This site on a bacterial NIPSNAP family protein poses a problem of mixed chemistry. An exposed strand offers backbone hydrogen bonds and a hydrophobic side chain, but it is flanked by closely spaced acids and bases, so a charge that suits one neighbour may repel the next. All structures and outcomes here come from computation, and none has been measured.

Target sequence: MTAMSERIFELRTYVTNPGKLAALHRRFREHTLGLFERHGMEVVGFFTPTEGPDAERTLIYLLAFPDRATADQAWQNFRTDPDWIKAKDESEVDGPLMERIESQFLDPTDYSPVR

Starting nanobody: QVQLVESGGGLVQAGGSLRLSCAASGFTIGVDEIRWYRQAPGKEREWVAAIILERGRTYYADSVKGRFTISRDNAKNTVYLQMNSLKPEDTAVYYCNVEKEDDYDHYRTYWGQGTQVTVSA

Folding the sequences together gives this model.
């Protein structure tokens, strides 16, 4: 009997302003990971590009959710969390960390080992 | 669809003033963070100012503190950058940006096309 349900994934690409990648990593270690856990946002992995024009300013990560409605609610809860708002404010007193953000929701293929 | 359009750039003498506009369409400014950046020829794009609209807080790069003021007009769905005491080193293309979901619920940063500011000695 197959008890699996398909999860959805979100691939997020953060490109920081010059010189801000270390501060972004610190915010993730000190605040964002705990807030993701609080709001039920499962992290699949964090990566940095090995090469490319923006590799030294880029963080790529993959989240998993049970479905899209859950993802939308989790992000809403995360974005309005006072602890997140405080962490973002404090990390950005000398300007925003991010130059640009992209995200894309993904369905796993039937051959994907991560499902 | 989310769109930002900058305007108000031009040629101005050192010591003069300009007001840039960042007009938003496809969303209503109200809880967003709107940021201004600039890019001079041959240089990396640098952040200039930000307004966090929900909290009304403003932030400025050291190079423009005391000279530039960011503000908003919610009725016009527009953010402004008032630039006073302009210097030749302020010469750049100025951009605004915002992070929003697109029509496919992909979260991304939207940039305007930019407006040129040239400050002559």
């Amino acid at each position: 009997m197959t008890a699996m349900s398909e999860r959805i994934f979100e691939l997020r690409t953060y490109v920081t302003n010059p010189g801000k990648l270390a501060a972004l990593h610190r915010r993730f270690r000190e605040h964002t990971l705990g807030l993701f856990e609080r709001h039920g946002m499962e992290v699949v992995g964090f990566f940095t590009p090995t090469e490319g024009p923006d590799a030294e300013r880029t963080l790529i990560y993959l989240l998993a959710f049970p479905d899209r409605a859950t993802a939308d609610q989790a992000w809403q809860n995360f974005r309005t969390d006072p602890d997140w708002i405080k962490a973002k404010d404090e990390s950005e007193v000398d300007g925003p960390l991010m130059e640009r953000i992209e995200s894309q929701f993904l369905d796993p293929t039937d051959y994907s080992p991560v499902r | 669809q989310v769109q930002l359009v900058e305007s108000g750039g031009g040629l101005v003498q050192a010591g003069g003033s300009l007001r840039l506009s960042c007009a938003a369409s496809g969303f209503t400014i109200g809880v967003d963070e709107i940021r201004w950046y600039r890019q001079a020829p041959g240089k990396e794009r640098e952040w200039v100012a930000a307004i966090i609209l929900e909290r009304g807080r403003t932030y400025y790069a050291d190079s423009v503190k005391g000279r530039f003021t960011i503000s908003r007009d919610n009725a016009k769905n527009t953010v402004y950058l008032q630039m006073n005491s302009l210097k030749p080193e302020d010469t750049a293309v100025y951009y605004c940006n915002v992070e929003k979901e697109d029509d496919y619920d992909h979260y991304r940063t939207y940039w305007g096309q930019g407006t040129q500011v040239t400050v002559s000695a």

Numbering runs sequentially along each chain, without an antibody scheme. At the start, the binder's CDR3 lies along target residues E99 to S103, its framework W47 rests on the target's D94–P96 loop, and its E33, R55 and R57 form salt bridges with the helix carrying target K88 and D89. Each step alters the incumbent, the best design so far, and all substitutions are in the binder.

## Step 1: E99I and E101Y

With E99I and E101Y in place, the binder is predicted to match the incumbent, which stays. In CDR3, I99 keeps the glutamate's packing on target I101 and adds target R100. Y101 replaces an acid lying near target D72 with a ring that packs on and hydrogen-bonds to target R79. Both changes seem chemically reasonable, yet together they bring no net gain.

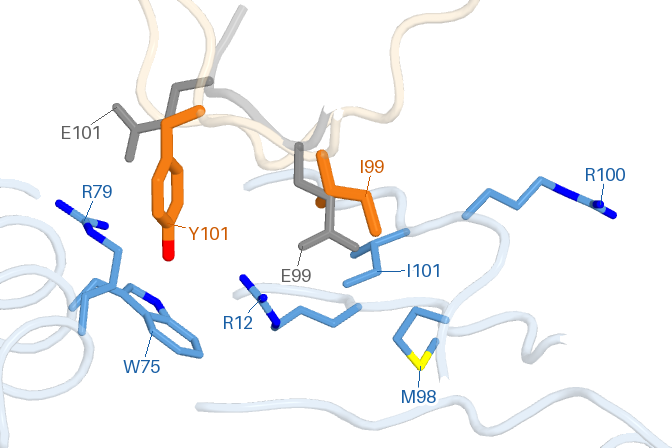
E99I and E101Y near target R79, R100 and I101, with old side chains gray, new ones orange and target residues blue. Each close-up shows one of several predicted models, with close polar atoms joined by dashes; the text counts only contacts that most of the models share.

## Step 2: Y107V

The Y107V variant looks, in the model, like a worse binder than the incumbent and is dropped. Y107, in CDR3, packs on target R79 and I101 while its backbone pairs with target S103. Valine yields no reliable pose, which suggests that the ring helps seat the loop in this particular design.

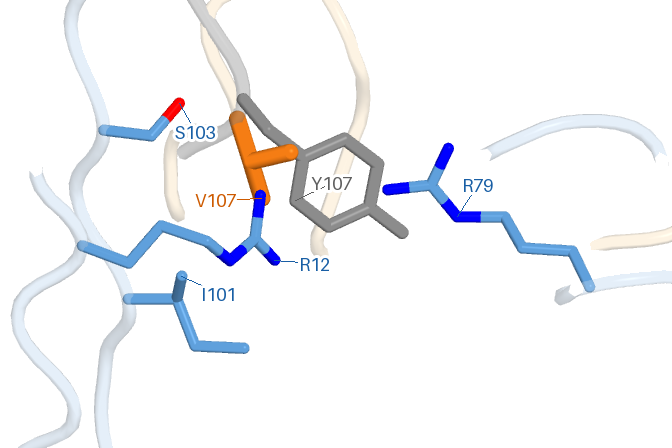
Y107V with target R12, R79, I101 and S103.

## Step 3: Y59L

Predicted binding is tighter with Y59L, and this becomes the incumbent. The CDR2 tyrosine only grazes target D89, E92 and V93, and leucine grazes just the last two, so local contacts explain little. Elsewhere, binder R108 comes to rest on target E102 and binder E101 pairs with target R68, while binder R45 loses its salt bridge to target E99.

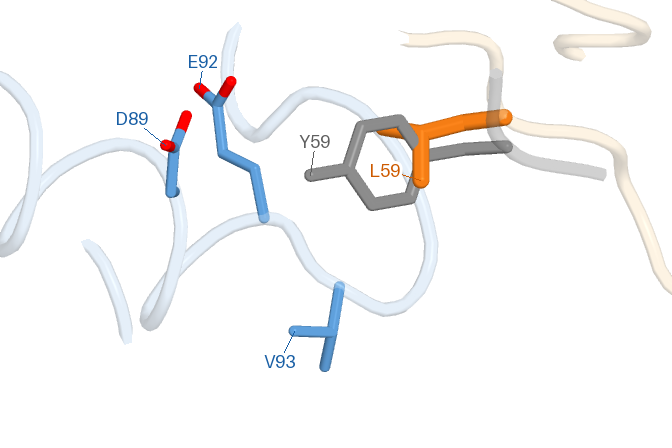
Y59L beside target D89, E92 and V93.

## Step 4: D105T and R108S

Carrying D105T and R108S, the binder is expected to fall far short of the incumbent, and neither is kept. The pair removes CDR3's salt bridge from D105 to target R68 and the packing of R108 on target E102. No trustworthy pose emerges, and either loss could be responsible.

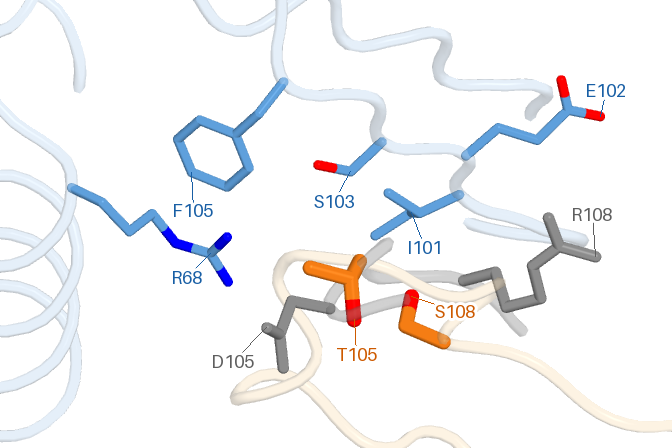
D105T and R108S with target R68, E102, S103 and F105.

## Step 5: E99I and D105N

The variant with E99I and D105N is modelled as a better binder and takes over as incumbent. I99 again packs on target R100 and I101, while binder R35 and N97 gain hydrogen bonds to the target backbone at M98 and E99. N105 gives up the salt bridge to target R68 and only brushes that area, so the bridge is evidently dispensable here. Shedding acids near target E99 and D72 may help, but the credit cannot be divided.

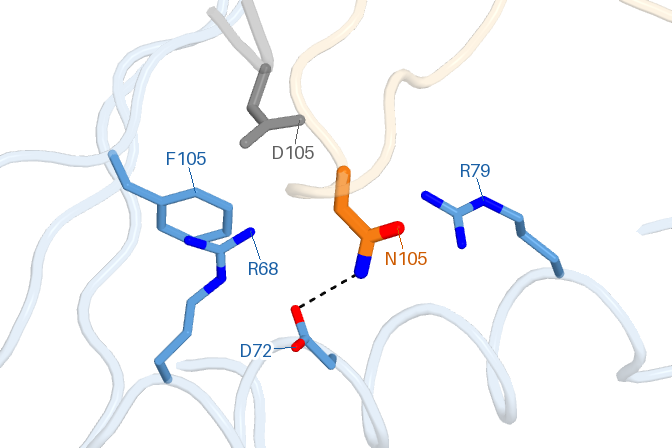
D105N near target R68, D72, R79 and F105, with the old binder laid onto the new pose.

## Step 6: R108P

Computed binding is far looser with R108P, which is discarded. In the incumbent, R108 forms a salt bridge with target E102 and hydrogen-bonds to the backbone of target S103. Proline merely packs on target I101 and E102. It has no charge or hydrogen-bond donor, and its rigid ring may also distort CDR3, where N97 loses its hold on the target backbone.

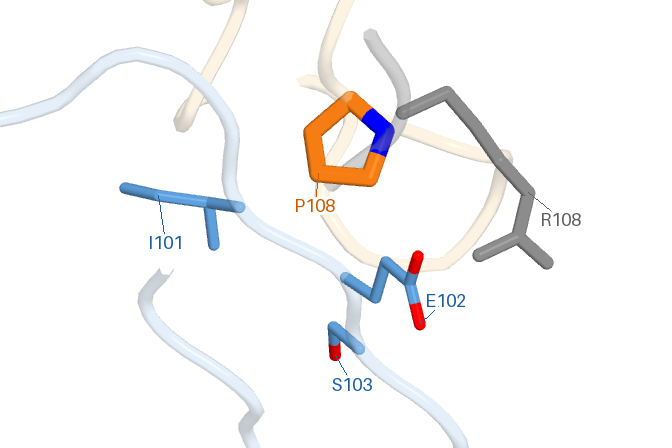
R108P against target I101, E102 and S103.

## Step 7: L59Y and E101Y

With L59Y and E101Y, the binder is predicted to underperform the incumbent by a wide margin, so both are set aside. Y59 adds target V93 to the leucine's contact with target G95. Binder E101 now has a salt bridge to target R79, which tyrosine reduces to packing, and binder H106 and Y107 also lose contacts along the strand. The lost charge pair is a plausible cost, though it is not isolated.

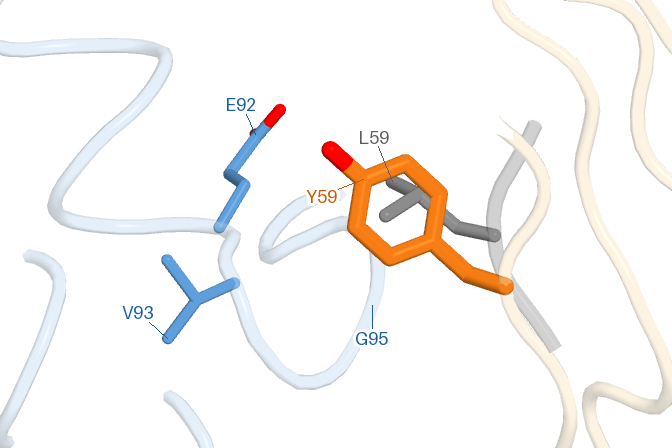
L59Y beside target E92, V93 and G95.

## Step 8: N97Q and R108D

The N97Q and R108D variant looks like a worse binder in the prediction, and the incumbent stands. Q97, in CDR3, preserves the hydrogen bond to the backbone of target E99. D108 makes no lasting contact, as might be expected of an acid facing target E102. The pose shifts, and binder E33 loses its salt bridge with target K88.

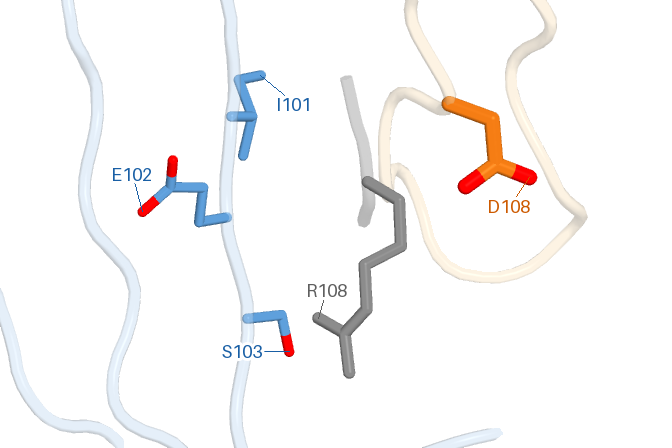
R108D with target I101, E102 and S103.

## Step 9: R55G and H106R

Binding is modelled as looser with R55G and H106R, and the pair is rejected. Glycine removes CDR2's salt bridge from R55 to target D89. In CDR3, H106 packs on target S103 and Q104 and hydrogen-bonds to the backbone of target F105, whereas arginine only skims S103. Both positions lose contact, so this step alone cannot assign the cost.

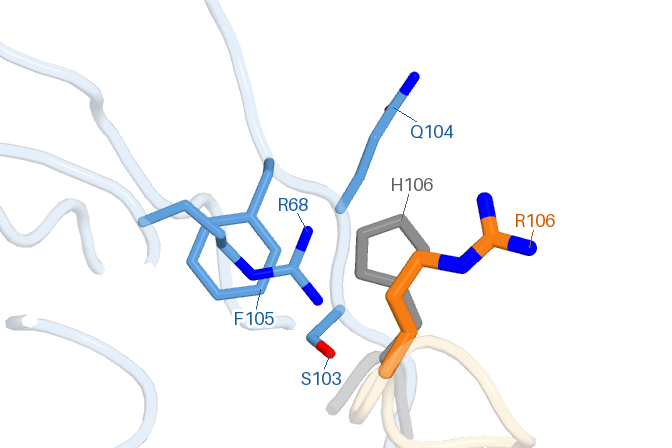
H106R near target S103, Q104 and F105.

## Step 10: I99F and Y104S

With I99F and Y104S in place, the binder is expected to trail the incumbent, and neither goes forward. F99 packs on target M98 and E99 instead of R100 and I101, and S104 lacks the tyrosine's backbone hydrogen bond to target R68. The pose moves, taking framework Y37 off target N17. The phenyl ring may be too bulky for the isoleucine's place, though the serine could also drive the shift.

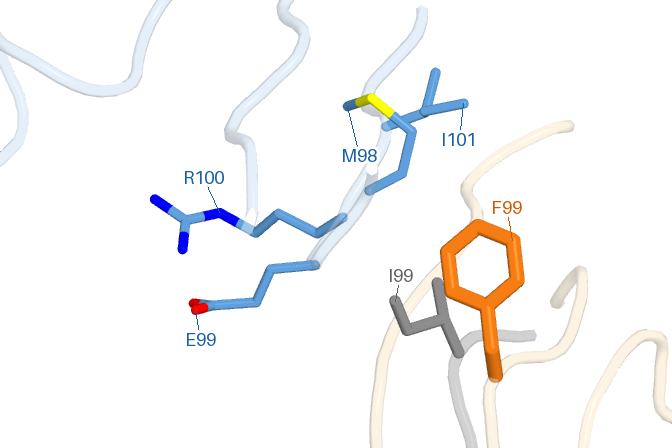
I99F with target M98, E99, R100 and I101, the old binder laid onto the new pose.

## Step 11: R108T

The R108T variant is computed to be a far worse binder than the incumbent and is dropped. Threonine loses the arginine's bonds to target E102 and S103 and only grazes target I101. Neighbouring binder Y107 also loses its backbone pairing with target S103. Since this happens without a proline or a reversed charge, the arginine's reach and positive charge probably help hold CDR3 on the strand.

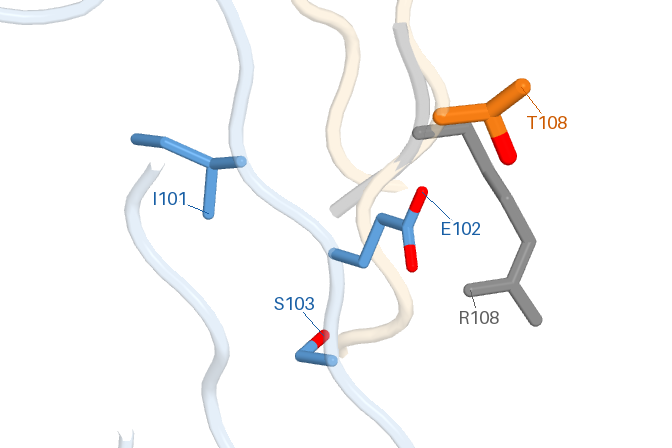
R108T beside target I101, E102 and S103.

## Step 12: L59Y

Predicted binding is looser with L59Y alone, so leucine stays. Both side chains pack on target G95, and framework W111 even gains contact with target R100. The result agrees with step 3, but the contacts do not explain it.

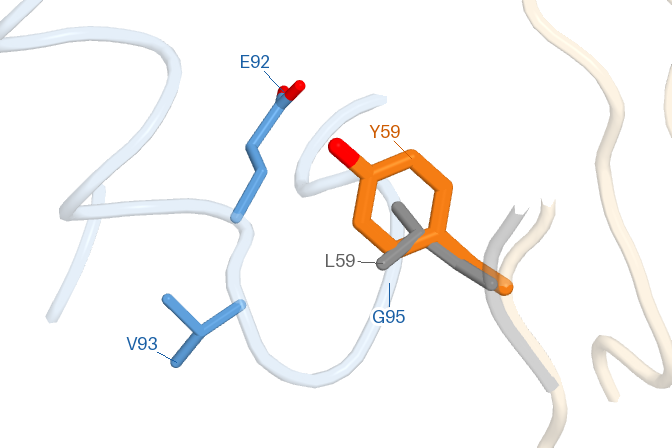
L59Y with target E92, V93 and G95.

## Step 13: Y107V

With Y107V, the binder is predicted to outbind the incumbent and replaces it. Valine gives up the tyrosine's hydrogen bond to target R79 and its packing on target R12 and E102, but keeps the packing on target I101 and S103 and the backbone bonds to S103. Its branched side chain suits a strand conformation. The same substitution lost in step 2, so the intervening Y59L, E99I and D105N may have made the ring's support unnecessary.

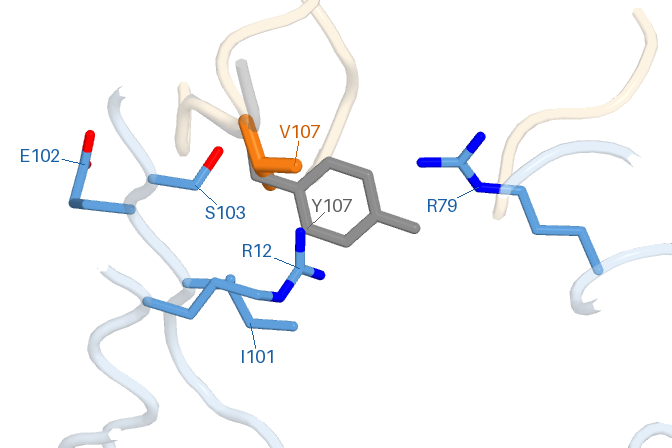
Y107V among target R12, R79, I101, E102 and S103.

## Step 14: R35P and I99A

The R35P and I99A variant looks like a far worse binder in the model and is not kept. In CDR1, proline loses the hydrogen bond from R35 to the backbone of target M98 and most of its contact with target P96. Alanine seems too short to reach target R100 and I101. Binder R108 also loses its salt bridge to target E102, suggesting a disturbance beyond the two sites.

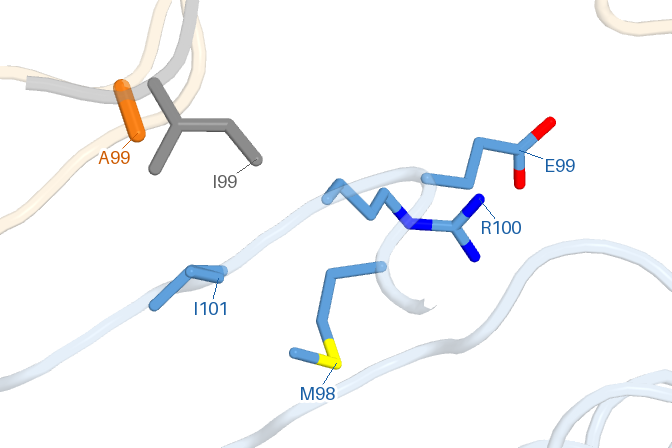
I99A with target M98, E99, R100 and I101.

## Step 15: D32Y and H106R

Computed binding is tighter with D32Y and H106R, and both enter the incumbent. Neither side chain at CDR1 position 32 touches the target consistently. R106 only brushes target S103 and F105, giving up the histidine's packing and hydrogen bond. The contacts do not account for the gain, although tolerance of R106 here makes R55G the likelier cost in step 9.

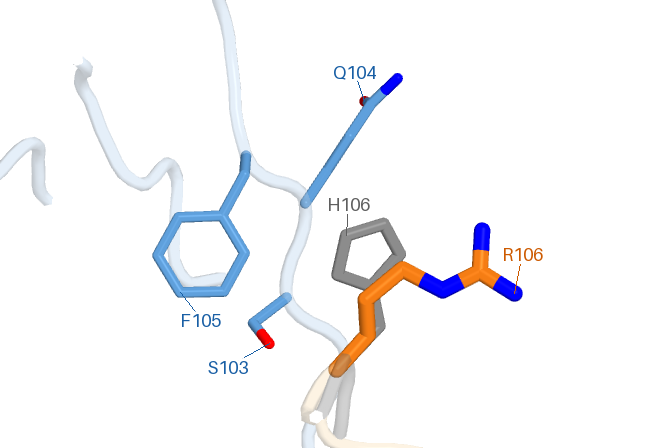
H106R beside target S103, Q104 and F105.

## Step 16: L59Y and E101Y

With L59Y and E101Y in this newer background, the binder is expected to underperform the incumbent, which is retained. Y59 packs on target V93 and G95, which leucine only grazes. Y101 exchanges the salt bridge with target R79 for a hydrogen bond and packing. Since L59Y was a loss by itself in step 12, the share due to E101Y remains uncertain.

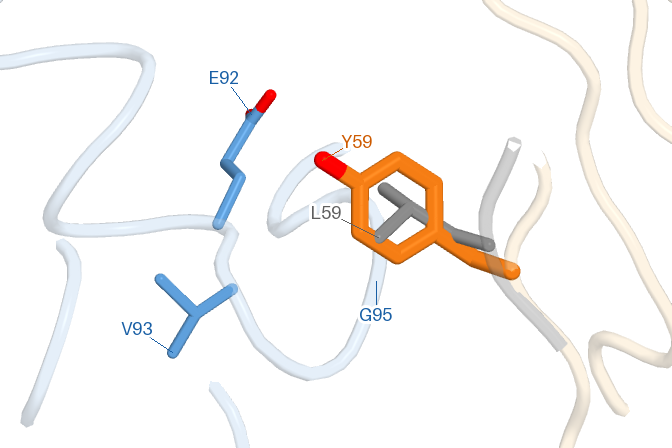
L59Y near target E92, V93 and G95.

## Step 17: I99D

The I99D variant is modelled as a far worse binder and is discarded. Aspartate still touches target I101 but loses target R100, with which it forms no salt bridge. Binder R35 and N97 lose their hydrogen bonds to the target backbone. A short, charged side chain probably pays to shed water here while covering less of the strand than isoleucine does.

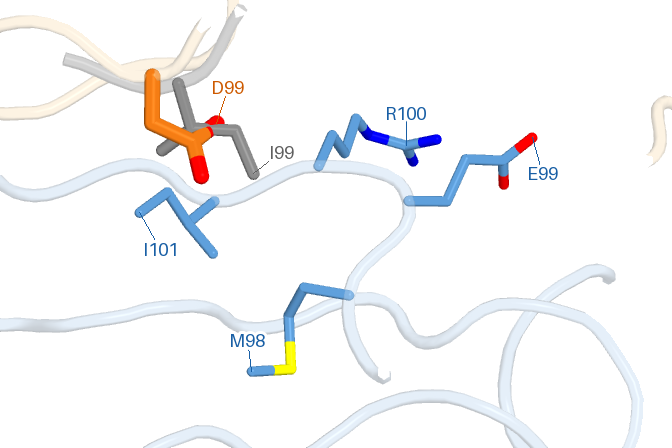
I99D against target M98, E99, R100 and I101.

## Step 18: L59Y and R108T

Predicted binding is looser with L59Y and R108T, leaving the incumbent unchanged. Y59 again packs on target V93 and G95. T108 hydrogen-bonds to target E102, but the salt bridge and the bond to target S103 are gone, and binder V107 no longer packs on S103. Each substitution has already lost alone, so both may contribute.

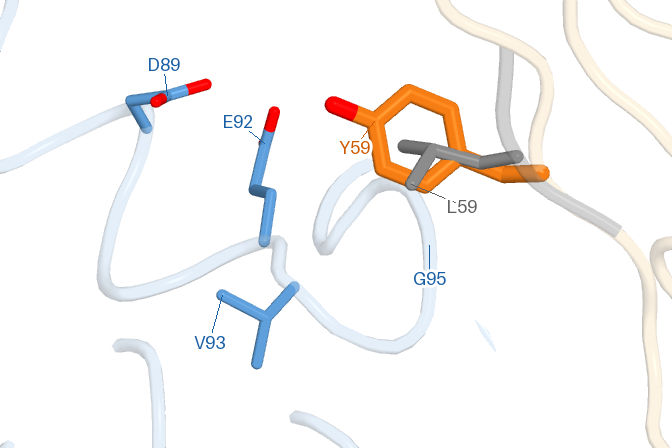
L59Y with target D89, E92, V93 and G95.

## What the target asks of a binder

The best design is the incumbent from step 15, carrying D32Y, Y59L, E99I, D105N, H106R and Y107V. It is predicted to bind far better than the start, with a confidently modelled interface.

Final nanobody: QVQLVESGGGLVQAGGSLRLSCAASGFTIGVYEIRWYRQAPGKEREWVAAIILERGRTLYADSVKGRFTISRDNAKNTVYLQMNSLKPEDTAVYYCNVIKEDDYNRVRTYWGQGTQVTVSA

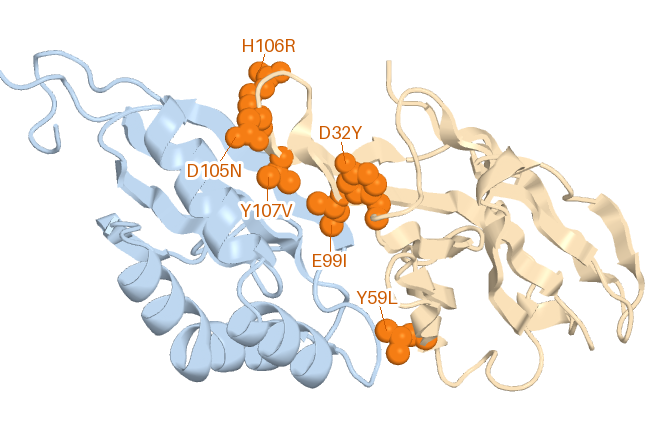
The final complex, target pale blue and binder pale orange, with side chains that differ from the start as orange spheres.

The predictions favor a CDR3 that lies closely along the target's E99–S103 strand, with binder N97, V107 and T109 hydrogen-bonding to its backbone. The clearest side-chain preferences are arginine at binder 108, facing target E102, and a medium-sized hydrophobe, isoleucine, at binder 99, against target R100 and I101. Valine is favored at binder 107 only in the later background, and leucine beats tyrosine at binder 59 for reasons the contacts leave open.

Around this core, the favored design pairs binder E101 with target R79, binder R55 and R57 with target D89, and binder E33 with target K88. Neutral binder N105 hydrogen-bonds to target D72, while binder R35, Y37 and W47 cover target M98, N17 and the D94–P96 loop. None of these was varied alone, so their individual worth is less certain.

The predictions argue against proline or threonine at binder 108, aspartate at 99 and tyrosine at 59. On the weaker evidence of paired substitutions, they also disfavor serine or aspartate at 108, alanine or phenylalanine at 99, and removing the arginines at 35 or 55. Above all, they favor preserving the pairing along the strand over simply adding contacts.